Designing a nanobody against a Pseudonocardia ATPase domain

The site on this Pseudonocardia ATP-binding region ATPase domain protein mixes greasy helix surface with charged side chains and exposed loop backbone. A binder has to cover the hydrocarbon without stranding polar groups that would otherwise be satisfied by water. All structures and outcomes here are computed by a structural model, so treat them as plausible but untested.

Target: MLVTIHQPRPDELADVREQVREALRDMDIAPDGEVGAAVVIVADELAVNAVTHARTPFAVSVEPRRDEVGREVVRVAVSDGAWSVQGGPETVTDGRPRLGLPMVRGLSVRWGIETRDEGKTVWADVRR

Starting nanobody: EVQLVESGGGLVQAGGSLRLSCVASGIDVSTSILAWYRQPPGNERDWVATILLEKILYADSVKGRFTVSRDNAKNTLYLQMNSLEPEDTATYYCWDQTNGIWGQGTLVTVSS

Here is the predicted structure of the unmutated complex.
Amino acid sequence: MLVTIHQPRPDELADVREQVREALRDMDIAPDGEVGAAVVIVADELAVNAVTHARTPFAVSVEPRRDEVGREVVRVAVSDGAWSVQGGPETVTDGRPRLGLPMVRGLSVRWGIETRDEGKTVWADVRR
Amino acid sequence: EVQLVESGGGLVQAGGSLRLSCVASGIDVSTSILAWYRQPPGNERDWVATILLEKILYADSVKGRFTVSRDNAKNTLYLQMNSLEPEDTATYYCWDQTNGIWGQGTLVTVSS
Repeated sequence: MLVTIHQPRPDELADVREQVREALRDMDIAPDGEVGAAVVIVADELAVNAVTHARTPFAVSVEPRRDEVGREVVRVAVSDGAWSVQGGPETVTDGRPRLGLPMVRGLSVRWGIETRDEGKTVWADVRR
Repeated sequence: EVQLVESGGGLVQAGGSLRLSCVASGIDVSTSILAWYRQPPGNERDWVATILLEKILYADSVKGRFTVSRDNAKNTLYLQMNSLEPEDTATYYCWDQTNGIWGQGTLVTVSS
């Protein structure tokens, strides 16, 4: 499992992609393969949404999981802090997304938003 | 300034083929995350395909029929569309994911 913290600036996105690539290698997933590329692309989109809309420091995590039917997935998640300017689950993808959401849906088996006391997490499960 | 210009749209009969081009300036297509989207008449834009480095990912609705390629020397992204169906009728857009920049679009009409 990888967890990295980033400032809400566009110049952080290259580091997000590189850290995700390193996490994939540690999971024995080729970053340049179909699954690895999907994970990197989804992570980039979720991070761009955090940079653009949340404007708080954000965490990127990548971890192996099993979905509800037992299939192996890679969960990509971006979490913002309690500094968010809104408290609803739709903040990052609040019904007016950057049009990257259809791509996330197409590349993942599930995605969602979880609200916590100190912020929220947007996540997507990419099938391994 | 980042600019994307699509071309190659037109009228084609069902079962036919078209190749779309997206000429980029202000970015390097070889290192960018670029995508094709389409907007059917009266509907929202839908994802078609995304390219990152040497990997191309496709929406299920176009897998096996559409192919993305690029020419780095011309800084151009292509979408080859085969076995076209009337449901493929849409304005097709090139999109730069990182910068959030759209092209102006090119209309594809597939007649039965």

Numbering is sequential along each chain, not an antibody scheme. Mutations are always in the binder, and each mutant is built on the running best.

1. T98F and G100R both change CDR3. T98 grazes target L13, R17 and D44, while binder G100 has no steady partner. One would expect this mutant to bind more weakly than the running best, here the starting design. It has no reliable pose. Added bulk may be the trouble, but neither mutation can be singled out.

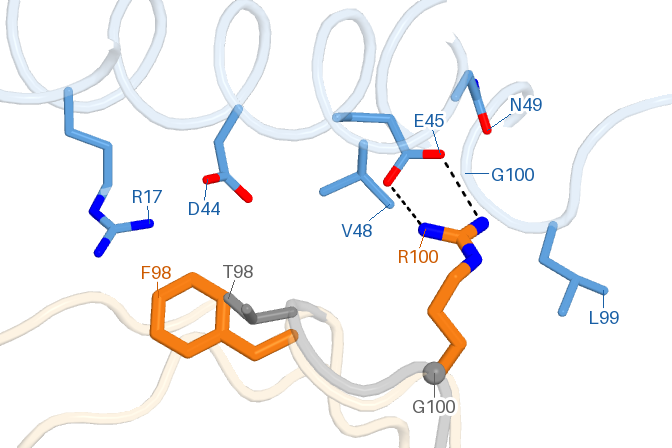
T98F and G100R near target R17, D44 and L99, with old side chains gray, new ones orange and target residues blue. Dashes in these pictures mark polar contacts in a single prediction; a bond that most other predictions lack is treated as absent in the text.

2. L53Q and K55H are in CDR2, where L53 brushes target R21 and K55 lies against target G33, E34 and A37. With both applied, predicted binding is reduced. The model cannot place the mutant with confidence, so contacts offer no explanation.

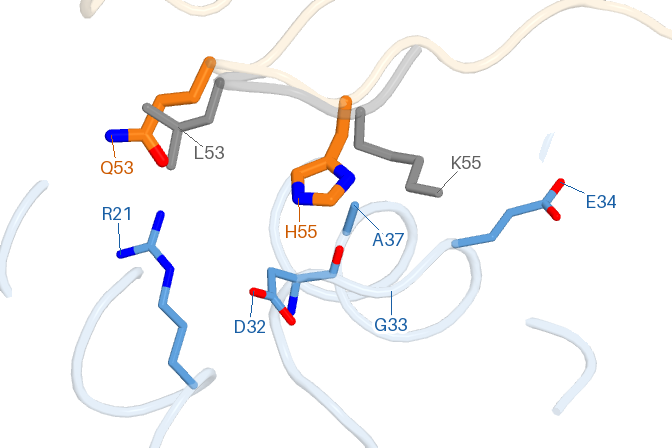
K55H and L53Q with target R21, G33, E34 and A37.

3. L57V shortens a CDR2 side chain that rests on target A38 and L107. With it in place, the binder is predicted to underperform the running best. No dependable pose emerges. Valine is shorter and branches next to the backbone, so it probably fills this hydrophobic patch less well.

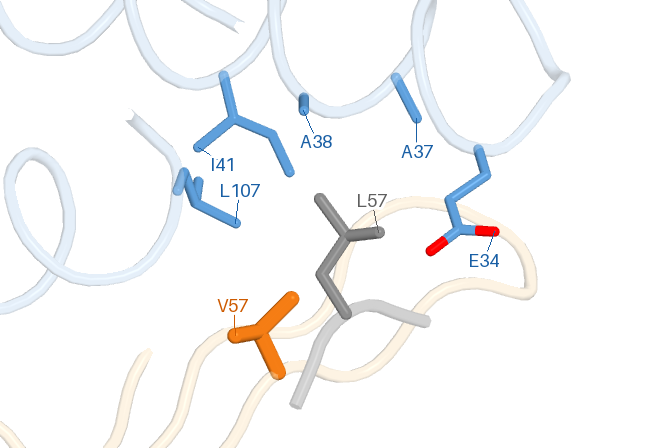
L57V beside target A38 and L107.

4. L57P and G100P put prolines at that same leucine and at the contact-free CDR3 glycine. The computed result is essentially no change in affinity. The binder adopts a different pose, with P57 touching only target L107 and P100 holding no contact. This says little about proline in the original pose, and the starting design stays.

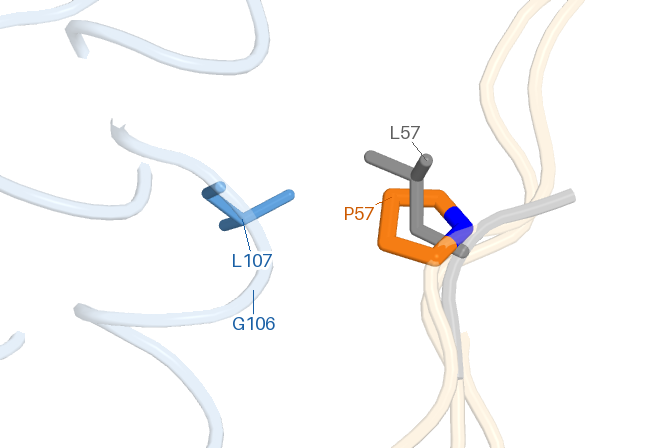
L57P near target G106 and L107, with the earlier binder overlaid on the mutant's pose.

5. G100N gives the same unengaged glycine a polar side chain. Where it is made, predicted affinity climbs. N100 hydrogen-bonds through its backbone to target R96, bonds to the backbone of target P97 and leans on target R98. Binder Y37 also gains contact with target P102, and binder T50 and Q97 with target M103. Engaging this stretch may seat the whole binder more snugly. G100N is carried forward.

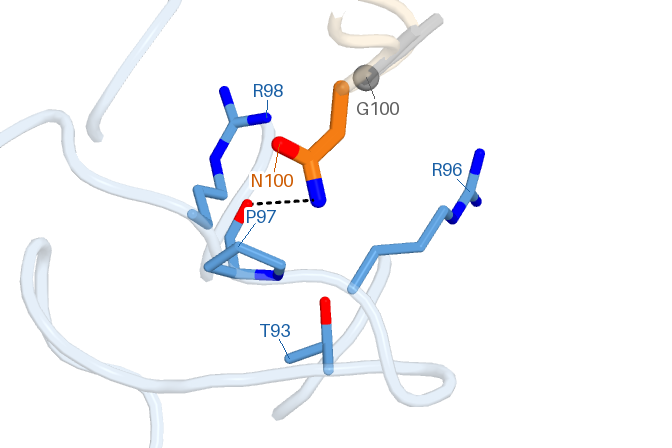
G100N with target R96, P97 and R98.

6. L57Y and N99G come next. L57 now covers target E34, A37, A38 and L107, and CDR3's N99 just reaches target R96. One would expect much weaker binding than with the running best. The pose is uncertain. Tyrosine could crowd the helix, or glycine could loosen CDR3.

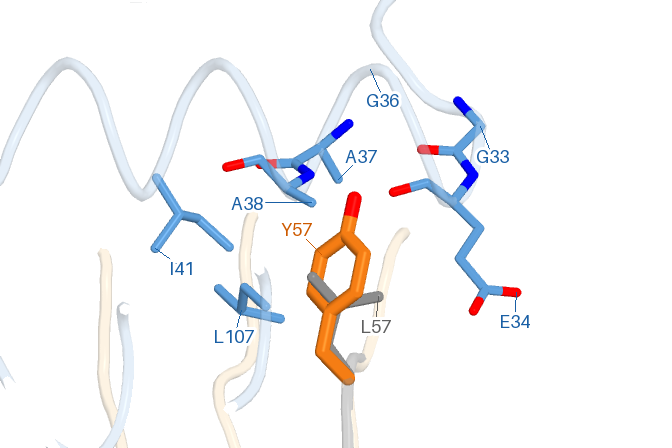
L57Y near target A37, A38 and L107, overlaid on the earlier design's pose.

7. I33L and Q97A alter residues that both meet target I41 and D44. CDR1's I33 rests against them, while CDR3's Q97 hydrogen-bonds to the I41 backbone and to D44, and also contacts target E45, M103 and R98. Binding is presumably sharply reduced. L33 keeps its partners, but A97 retains only a backbone bond to target R98. Binder T98 loses its bond to D44 and binder L52 leaves target V40, though binder N100 gains a bond to target T93. Losing the glutamine amide is the likelier cause, although it is not tested alone.

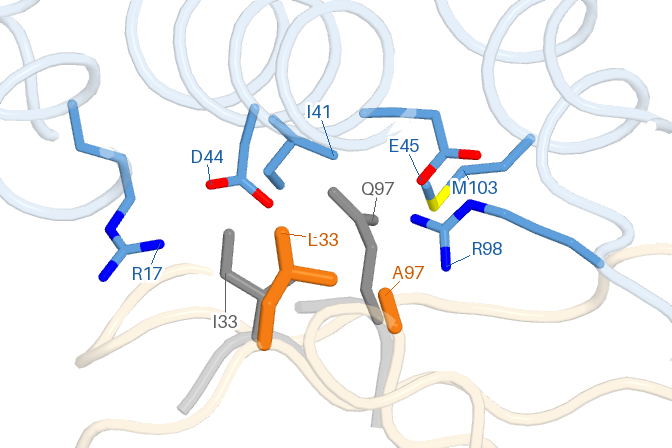
Q97A and I33L with target I41, D44, E45 and M103.

8. T50K and I101V change a CDR2 threonine lying on target I41 and M103, and a CDR3 isoleucine skimming target R96. This binder is predicted to fall far short of the running best. It lacks a trustworthy pose. A long, charged lysine would plausibly fit badly against those hydrophobic side chains.

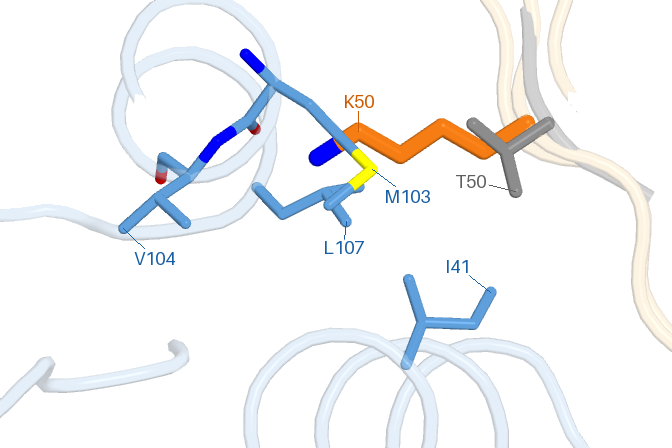
T50K beside target I41 and M103, overlaid on the earlier design's pose.

9. T50N and L57A change that threonine and the leucine spanning target E34, A37, A38 and L107. The model gives a large loss in affinity and no convincing placement. Alanine gives up most of leucine's hydrophobic surface, and asparagine brings an amide to a greasy spot, so either could contribute.

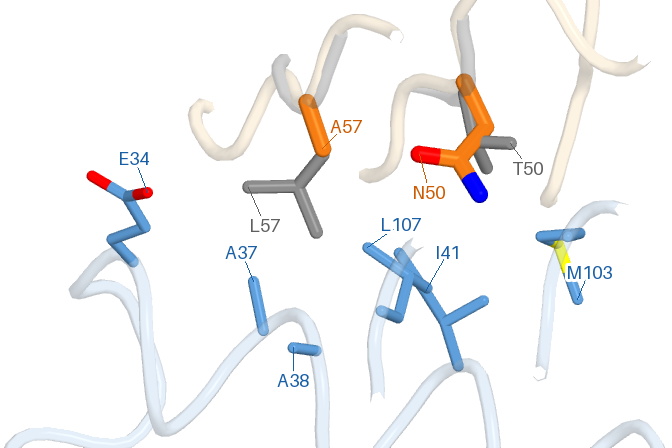
L57A and T50N near target A38, I41, M103 and L107, overlaid on the earlier design's pose.

10. L57V and T98E pair the shortened leucine with replacement of a threonine that hydrogen-bonds to target D44. Predicted affinity slips. V57 keeps target A38 and L107 but loses E34 and A37. E98 touches target L13 and forms a salt bridge with target R17, yet sits close to the like-charged D44. Repulsion and thinner packing may outweigh both that bridge and a new one from binder K63 to target E34.

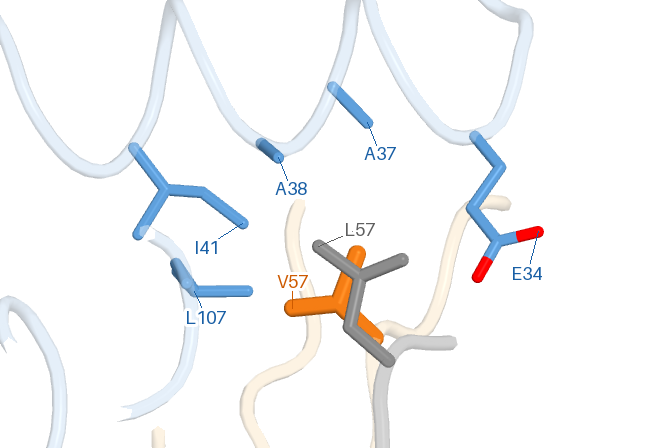
L57V with target E34, A37, A38 and L107.

11. I33M and L57V combine the same valine with a change to the isoleucine on target I41 and D44. One would expect this mutant to bind far more weakly. Its pose is unresolved. Valine already looks unfavorable alone, and flexible methionine may add a cost.

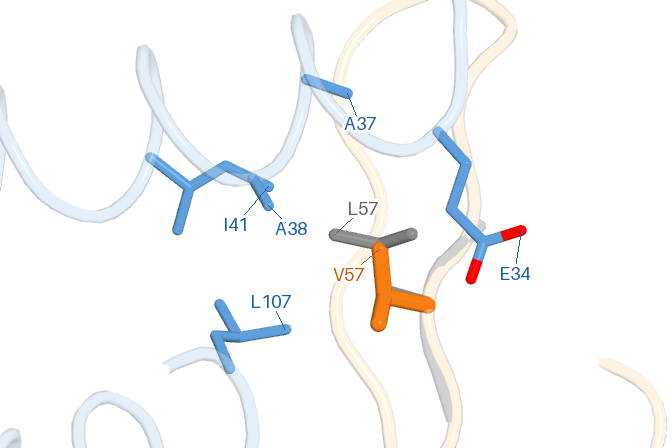
L57V near target A38 and L107, overlaid on the earlier design's pose.

12. V29I enlarges a CDR1 residue with no steady target contact, and T50S removes a methyl from the threonine on target I41 and M103. With both applied, predicted binding is greatly enhanced. I29 still has no partner, S50 only grazes its old ones, and binder Q97 loses contact with M103. The contacts do not explain the gain. Relieved crowding or a better-shaped CDR1 are guesses. Both mutations are kept.

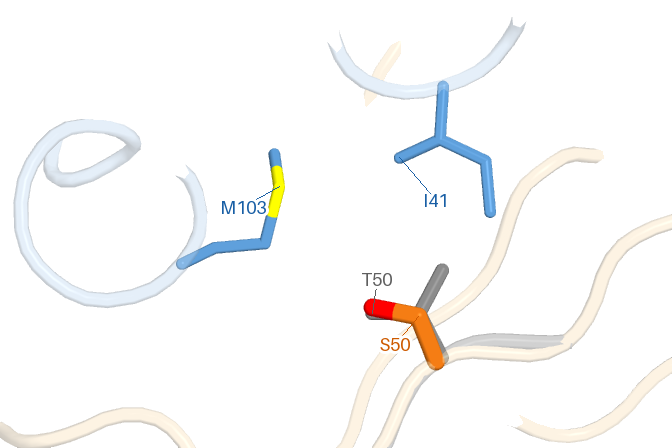
T50S beside target I41 and M103.

13. K55T and N100D replace the lysine on target G33, E34 and A37 and the asparagine engaging target P97 and R98. The mutant is predicted to outperform the running best. T55 hydrogen-bonds to the backbone of target D32 and still touches A37. D100 has no steady contact, while binder Q97 regains target M103. A short hydroxyl side chain may suit this loop edge, and aspartate might benefit from nearby target arginines at longer range. The two share the credit and go forward.

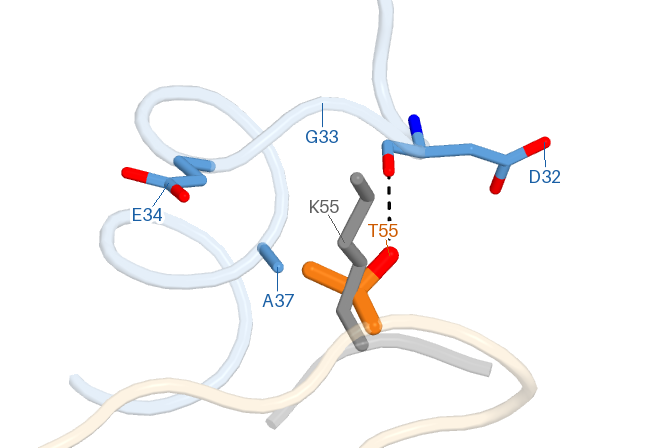
K55T with target D32, G33, E34 and A37.

14. I33Y and L57F put aromatic rings in place of the isoleucine on target I41 and D44 and the leucine on target E34, A37, A38 and L107. The computed outcome is a large loss in affinity. No firm pose is found, perhaps because rings are too bulky against these helices.

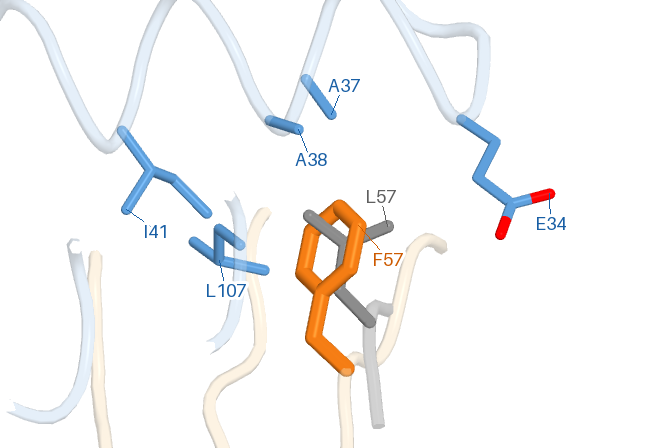
L57F near target A37, A38 and L107.

15. T55K and L57V restore lysine where threonine bonds to the target D32 backbone, and again shorten the leucine on target A38 and L107. Predicted affinity drops steeply. The placement is unreliable, but giving up a hydrogen bond and hydrophobic coverage together would fit the result.

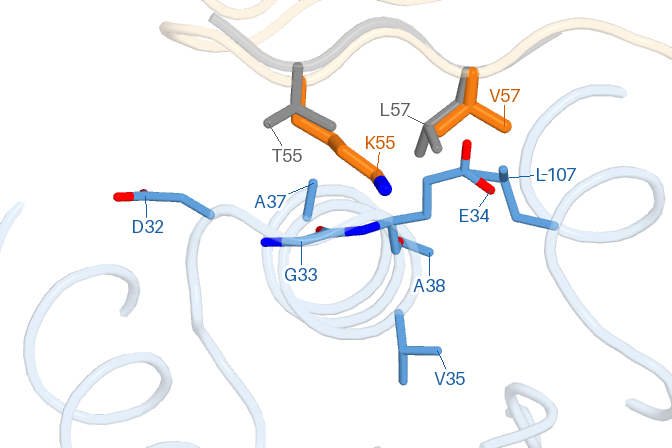
L57V and T55K near target D32, A37, A38 and L107, overlaid on the earlier design's pose.

16. S50F and T98N replace the serine skimming target I41 and M103, and the threonine that touches target L13 and hydrogen-bonds to D44. One would expect far weaker binding. There is no credible pose to inspect. Phenylalanine may not fit, and asparagine may not reproduce the hydroxyl's geometry.

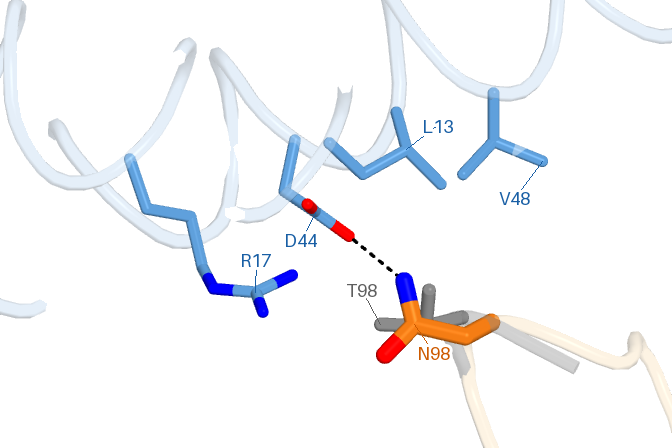
T98N with target L13, R17 and D44.

The best design is mutant 13, which carries V29I, T50S, K55T and G100D relative to the start. It is predicted to bind far better, with a confidently modelled interface.

Final nanobody: EVQLVESGGGLVQAGGSLRLSCVASGIDISTSILAWYRQPPGNERDWVASILLETILYADSVKGRFTVSRDNAKNTLYLQMNSLEPEDTATYYCWDQTNDIWGQGTLVTVSS

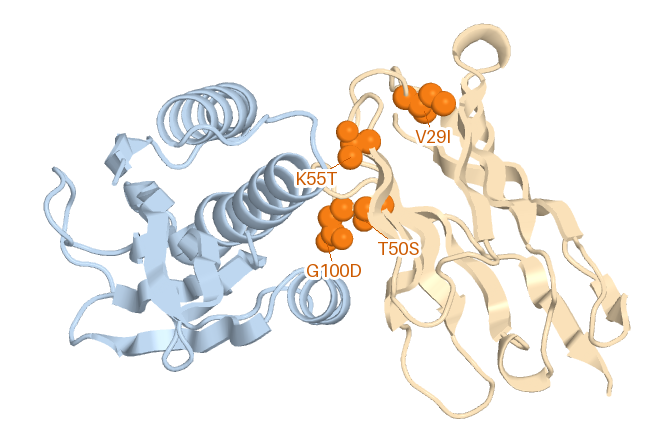
The final complex, with the target pale blue, the binder pale orange and side chains that differ from the start as orange spheres.

The predictions favor aliphatic residues against the target helices: binder I33 and L52 on target I41, and binder L57 across target A37, A38 and L107. They favor glutamine at binder 97 and threonine at 98 to hydrogen-bond with target D44, and threonine at 55 for the target D32 backbone. Binder 50 seems to suit a small side chain, and binder 100 asparagine or aspartate.

The framework, never mutated here, supplies the rest. Binder W47 covers target P102, M103, G106 and L107, while binder Y37, R45 and W102 gather around target L99. CDR3's W95 rests on target G100.

The predictions argue against valine at binder 57. Less certainly, since these only appear in paired mutations, they disfavor alanine or aromatics there, larger residues at 33 or 50, removing the amide at 97, and a carboxylate beside target D44.